Side-chain substitutions in a minibinder against a DUF3237 protein

The target was a DUF3237 domain-containing protein from Lachnospiraceae, possibly a single domain of the full protein. Its binding site consisted mainly of β-strands, with adjoining loops, and presented both hydrophobic and charged side chains.

Target sequence: MNTQLSNLNDSLVSGTEILTIDVLLKEFNEVKGHKGEALMILFDGYCHSEIFDGVILNGGVDTQRQDAGSNLRTLSARYILQGKDFEGKECCIFIENNGTSDGGRFTTTPKILTDSEALKELEDTDLVGSISSTDEEGHIQIHICVK

Starting sequence of the 66-residue minibinder: MPIRVNIEEAIRLLDEALEDPSIGFSVVKSKNGDPYVFIEKGDVPYIHPIDDPEIQEKVERLKRLR

Predicted complex (target, then binder):
Amino acid sequence: MNTQLSNLNDSLVSGTEILTIDVLLKEFNEVKGHKGEALMILFDGYCHSEIFDGVILNGGVDTQRQDAGSNLRTLSARYILQGKDFEGKECCIFIENNGTSDGGRFTTTPKILTDSEALKELEDTDLVGSISSTDEEGHIQIHICVK
Amino acid sequence: MPIRVNIEEAIRLLDEALEDPSIGFSVVKSKNGDPYVFIEKGDVPYIHPIDDPEIQEKVERLKRLR
């Protein structure tokens, strides 16, 4: 009896978009302190991709900080998706995307942890993320691709 | 997630968007109603609060051009 497990390696080809995450922005909470500023962007959302189908659990947040007098901004987005892998088994995916921006260049590398046996190779896969707007207010997409 | 930029960078990005239609923009409000402008240039998304008259004016001009 064949399963779809054999197809994950076929999907891990450079340039392939393996996860498309629909992010629904909820709150923008900002503190302008005396030694710097911090912004926390709260979000939820969902993922309906070939290898995984699920939702973002409560607690998805992007935390940004910038020290006073610095042109460098740090970003850390962390969230957990709960759903089903392509074998139909329930699982979770943790995604952490850390970076630094100087206002001109911005690069991030998503890191993945998962309890799915079918998706475990994602923990060792070099990934790159990008973001696109949609025509709905407060709705963006994150495109996670194999590097 | 969008990168929060300072006002000088936001003005530059808005001025670029006024001249280049390939640079995307949109307005998003927080749950508490605080408006932010999103500017998408290439693969890099930027965000800035709409809390300064110059930012407001440029955002309104962009809305009219689209």

The binder met this site chiefly through its N-terminal loop and three strands. Each mutant was made from, and compared with, the current lead, initially the starting design. All structures and effects on binding described here came from computation, not experiment.

1. With histidine in place of Arg4 and asparagine in place of Glu40, predicted binding held steady. In the N-terminal loop, Arg4 had formed salt bridges to target Glu30 and Glu37 and backbone hydrogen bonds to Gln64 and Arg73. Histidine lost these but removed a positive charge near target Lys32 and Arg73, while Asn40 gained a hydrogen bond to target Ser133. Gains and losses may have cancelled, and neither substitution was kept.

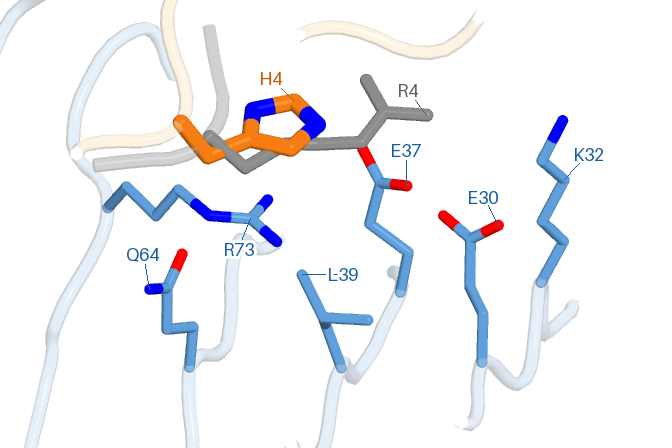
Histidine (orange) in place of binder Arg4 (gray), with target residues in blue, including Glu30, Glu37 and Arg73. Only one of the repeated predictions is pictured each time, with dashes for its possible hydrogen bonds; a bond that most other predictions lack is treated as absent in the text.

2. Serine in place of Met1 was predicted to make binding neither tighter nor looser. Methionine had rested against target Val23, Phe43 and Asp62, whereas serine could not be placed reliably. The contacts did not explain this tolerance, and Met1 stayed.

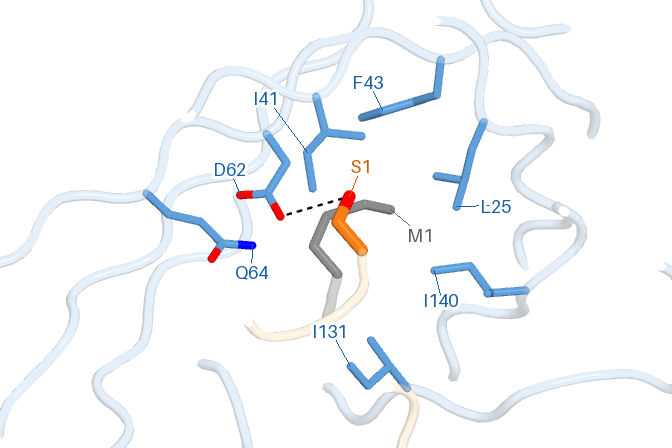
Serine in place of binder Met1, with target Ile41, Phe43 and Asp62.

3. Phenylalanine in place of Tyr46 left modelled complex formation essentially unaffected. Removing the hydroxyl from this third-strand residue exchanged a hydrogen bond to the backbone of target Gly104 for contact with Gly103. The bond appeared dispensable, but the current lead was unchanged.

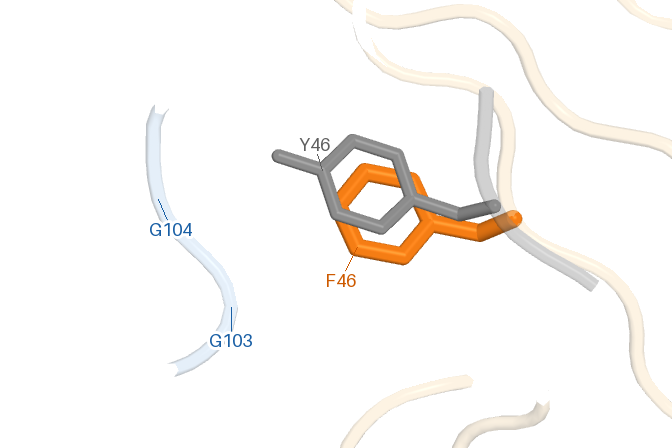
Phenylalanine in place of binder Tyr46, with target Gly103 and Gly104.

4. Glycine in place of Pro21, with threonine in place of Ser30, gave the target a partner of similar predicted affinity. Both were loop positions: neither residue at 21 made lasting target contact, and threonine touched target Phe28 as serine had. The pair was set aside.

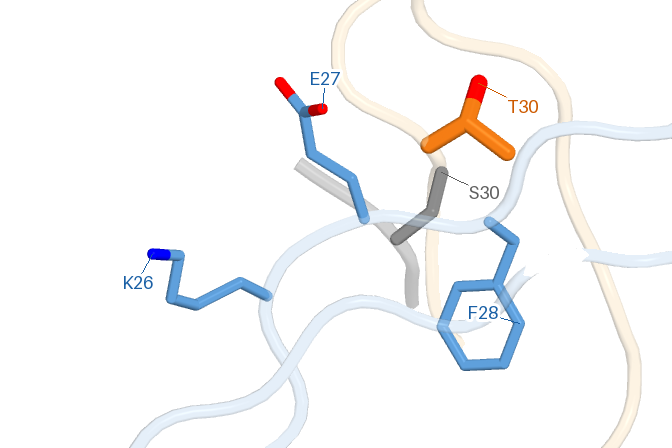
Threonine in place of binder Ser30, with target Lys26, Glu27 and Phe28.

5. Leucine in place of Ile3 had no appreciable effect on computed binding. It preserved contact with target Leu75 and Ser101 and exchanged Phe106 for Arg73, while binder Arg4 lost its salt bridge to target Glu37. Either hydrophobic isomer seemed to fit, and the current lead stood.

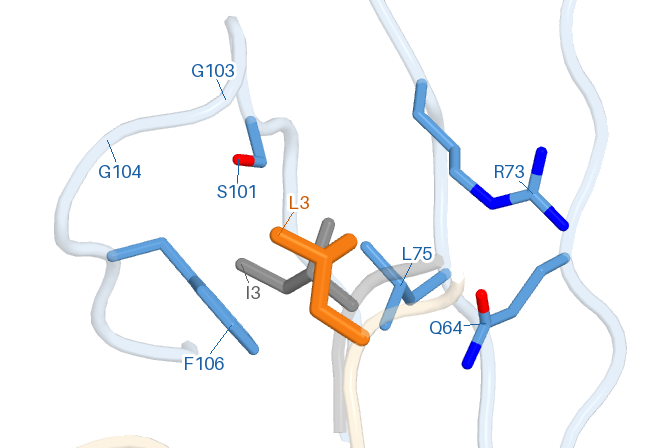
Leucine in place of binder Ile3, with target Arg73, Leu75, Ser101 and Phe106.

6. With tryptophan in place of Tyr36, predicted binding rose sharply. From the second strand, tyrosine had contacted target Phe28; tryptophan reached Leu39 as well, and binder Ser30 gained a hydrogen bond to the backbone of target Phe28. The larger ring probably buried this hydrophobic patch more completely. This mutant became the current lead.

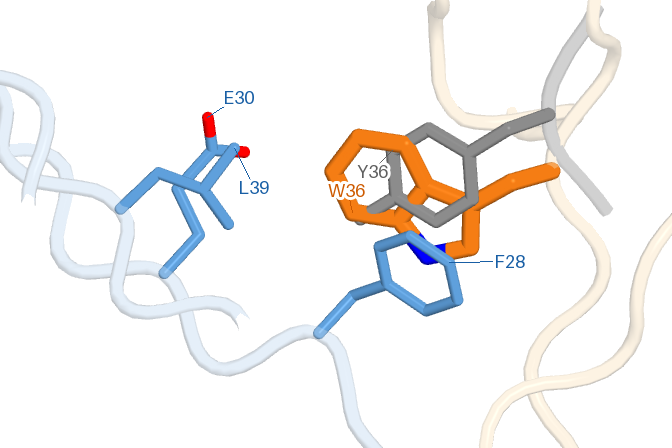
Tryptophan in place of binder Tyr36, with target Phe28, Glu30 and Leu39.

7. Leucine in place of Ile3 and phenylalanine in place of Val28 together made the binder tighter in the model. Leucine added target Leu75 and Gly103 to the contacts that isoleucine made in this background. On the first strand, phenylalanine retained valine's contacts with target Phe28, Glu137 and Gly138 and added Leu25, although binder Ser30 lost its hydrogen bond. Leucine's earlier neutrality suggested that the ring contributed more, but phenylalanine was never tested alone. Both substitutions were carried forward.

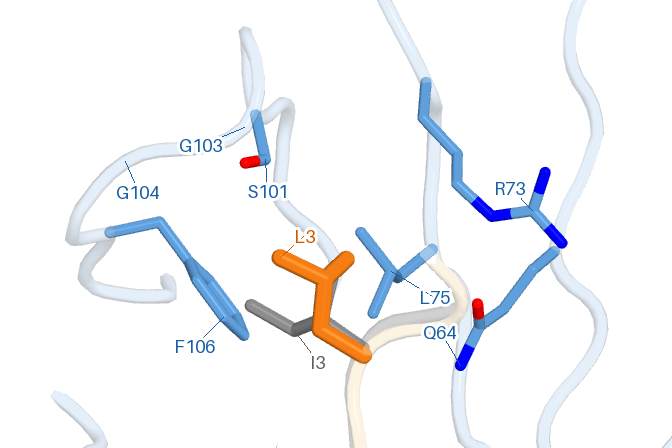
Leucine in place of binder Ile3, with target Leu75, Ser101, Gly103 and Phe106.

8. Leucine in place of Ile47 was predicted to disfavor complex formation. Both isomers touched target Phe28 from the third strand, but binder Trp36 lost contact with target Leu39. The β-branched isoleucine, well suited to strands, may have helped position the tryptophan, and it was retained.

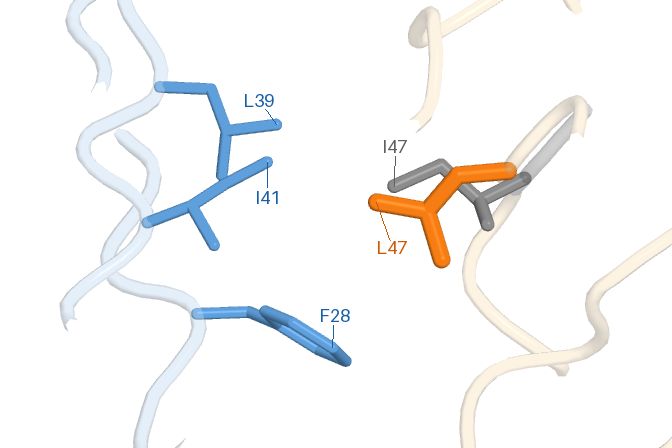
Leucine in place of binder Ile47, with target Phe28, Leu39 and Ile41.

9. Tyrosine in place of Trp36 gave the target a looser partner, according to the model. Tyrosine still met target Phe28 and formed a hydrogen bond to Glu30, but no longer reached Leu39. The polar contact apparently could not replace the lost hydrophobic burial, consistent with mutant 6. Trp36 stayed.

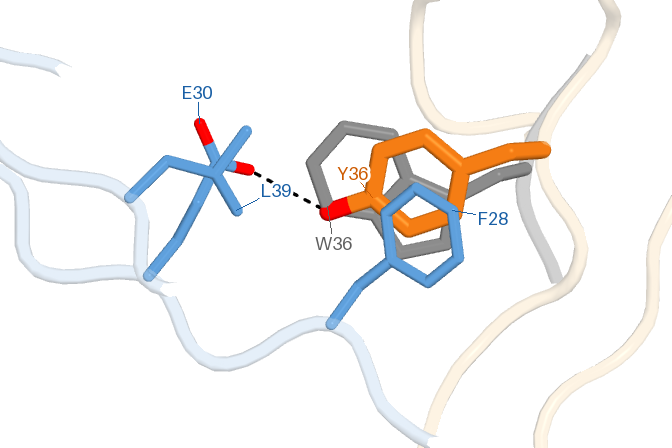
Tyrosine in place of binder Trp36, with target Phe28, Glu30 and Leu39.

10. Asparagine in place of Asp43 was roughly neutral for predicted binding. The loop aspartate had only grazed target Arg105 and residues 131 to 133. Asparagine settled against target Ser132, while binder Lys31 lost contact with target Lys26 and Glu27. The substitution was not adopted.

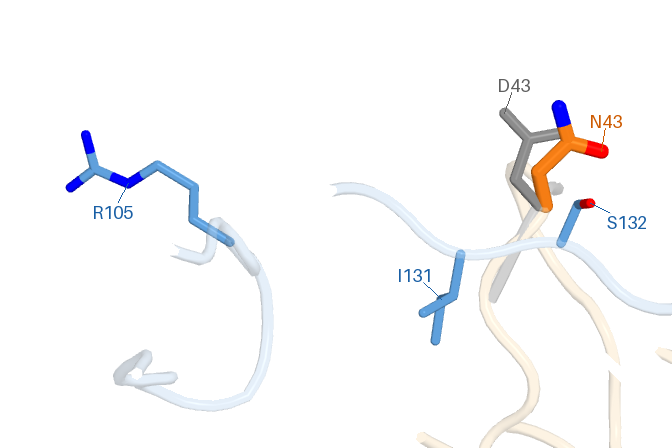
Asparagine in place of binder Asp43, with target Arg105, Ile131 and Ser132.

11. With histidine in place of Arg4, this time alone, computed binding dropped. The salt bridge to target Glu30 became a hydrogen bond, and the backbone hydrogen bond to target Arg73 disappeared. Shorter and mostly uncharged, histidine probably complemented the glutamate less well. In mutant 1, Asn40 or the different background may have masked this cost. Arg4 was kept.

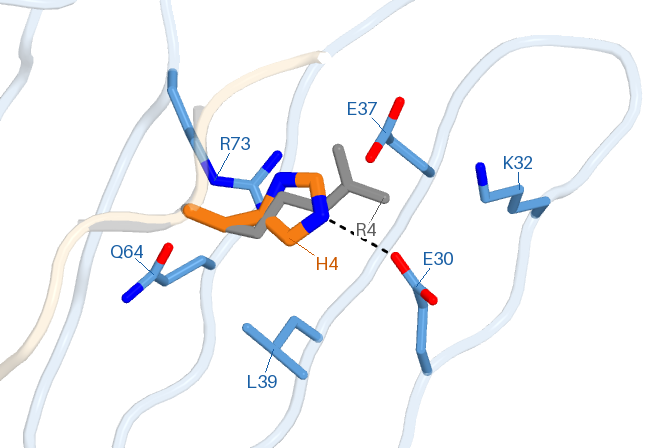
Histidine in place of binder Arg4, with target Glu30, Gln64 and Arg73.

12. Isoleucine in place of Pro45 was predicted to make the binder tighter. Proline had touched target Ile131; isoleucine also reached Ser133, to which binder Glu40 now formed a hydrogen bond. A larger nonpolar surface and a backbone better suited to the third strand could both have helped. This mutant became the current lead.

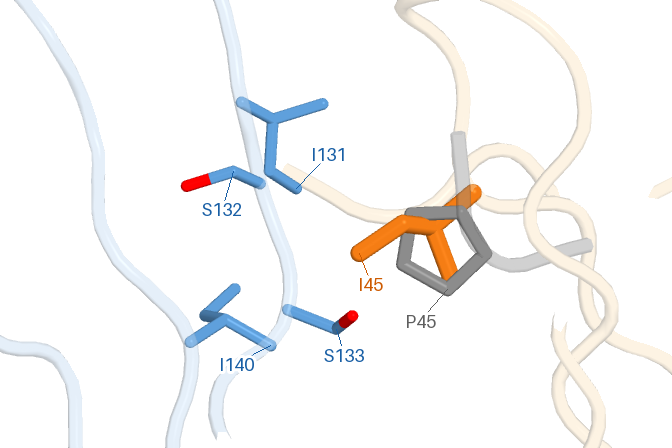
Isoleucine in place of binder Pro45, with target Ile131, Ser133 and Ile140.

13. Tyrosine in place of Phe38, combined with arginine in place of Glu40, strongly disfavored modelled complex formation. These second-strand positions kept their partners, target Leu25 and Phe28 for the ring and Ser133 for residue 40, although binder Pro2 lost contact with target Ile131. Such modest changes did not explain the size of the effect. A hydroxyl in nonpolar surroundings or the charge reversal might have been responsible, and neither substitution was kept.

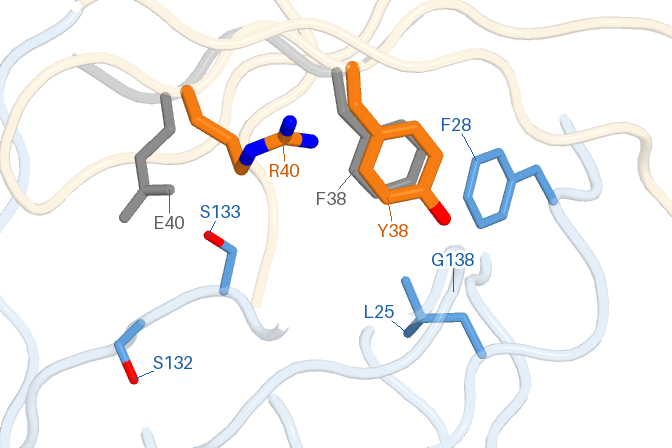
Tyrosine in place of binder Phe38 and arginine in place of Glu40, with target Leu25, Phe28 and Ser133.

14. Arginine in place of Ile45 was predicted to give the target a far looser partner. Arginine touched target Ile131 and Ser132 and formed a hydrogen bond to Ser133, while binder Pro2 lost contact with target Ile131. Confining a charge beside a hydrophobic side chain probably cost more than the bond repaid. Ile45 stayed.

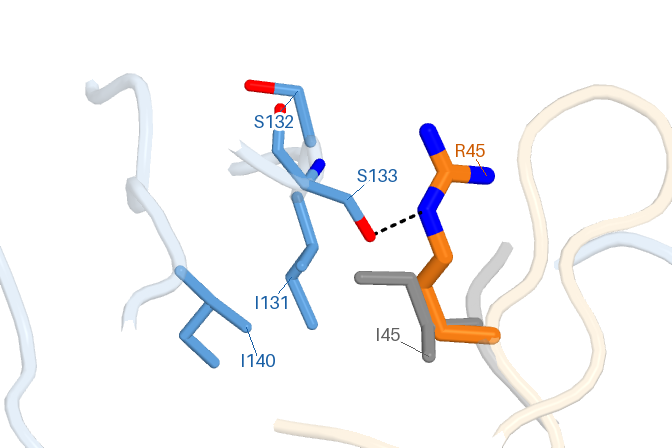
Arginine in place of binder Ile45, with target Ile131, Ser132 and Ser133.

15. Aspartate in place of Pro21 had little effect on predicted binding. Like glycine earlier, it made no persistent contact with the target from this loop, and the current lead stood.

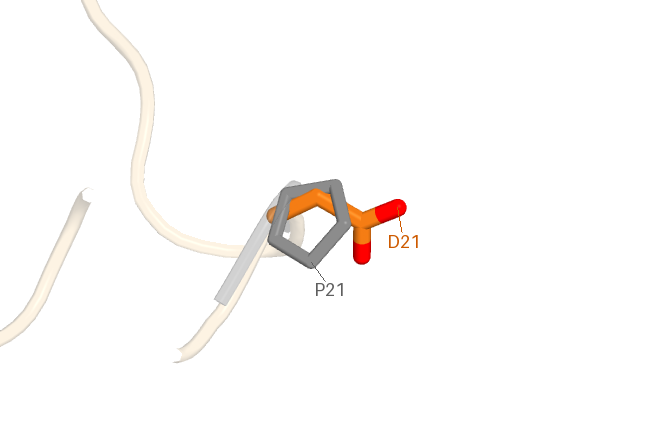
Aspartate in place of binder Pro21, with no target residue near enough to show.

16. With phenylalanine in place of Val44 and lysine in place of Pro49, modelled binding fell. On the third strand, phenylalanine added target Ile131 to valine's contact with Phe106, and lysine formed a salt bridge to target Glu30, which proline had only brushed. However, binder Met1 and Pro2 lost contact with target Ile140 and Ile131, respectively. The N-terminal loop may have been disturbed, but neither substitution could be blamed individually, and both were discarded.

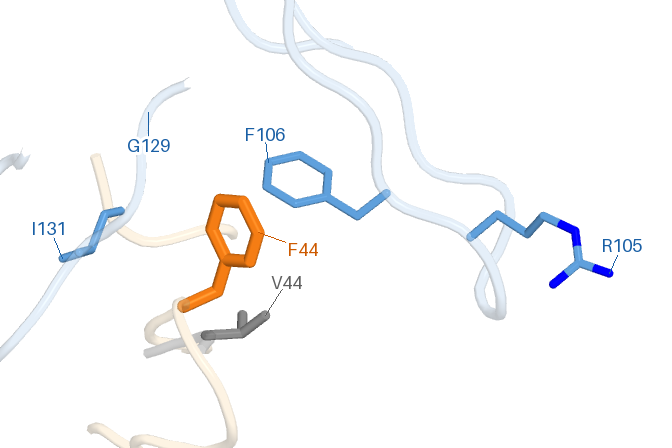
Phenylalanine in place of binder Val44, with target Arg105, Phe106 and Ile131.

The best design in the series was mutant 12, which differed from the start by Leu3, Phe28, Trp36 and Ile45. Its predicted binding was far better than that of the starting design, and its interface was modelled with confidence.

Final sequence: MPLRVNIEEAIRLLDEALEDPSIGFSVFKSKNGDPWVFIEKGDVIYIHPIDDPEIQEKVERLKRLR

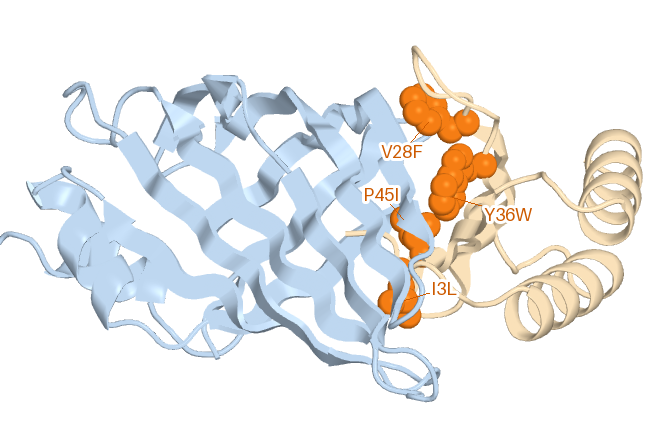
The final complex, with the target pale blue, the binder pale orange and the substituted side chains as orange spheres.

Overall, the predictions favored broad hydrophobic coverage of target Leu25, Phe28 and Leu39, supplied by tryptophan at binder position 36, phenylalanines at 28 and 38, and isoleucine at 47. They also favored isoleucine at 45 against target Ile131, and arginine at 4 within reach of target Glu30. Binder position 3 accepted either leucine or isoleucine, and positions 1, 21, 30, 43 and 46 tolerated the substitutions tried.

The predictions argued against histidine at binder position 4, tyrosine at 36, leucine at 47 and especially arginine at 45, as well as the pairs Tyr38 with Arg40 and Phe44 with Lys49. At this site, well-fitted nonpolar side chains were a better guide to predicted affinity than added hydrogen bonds or salt bridges.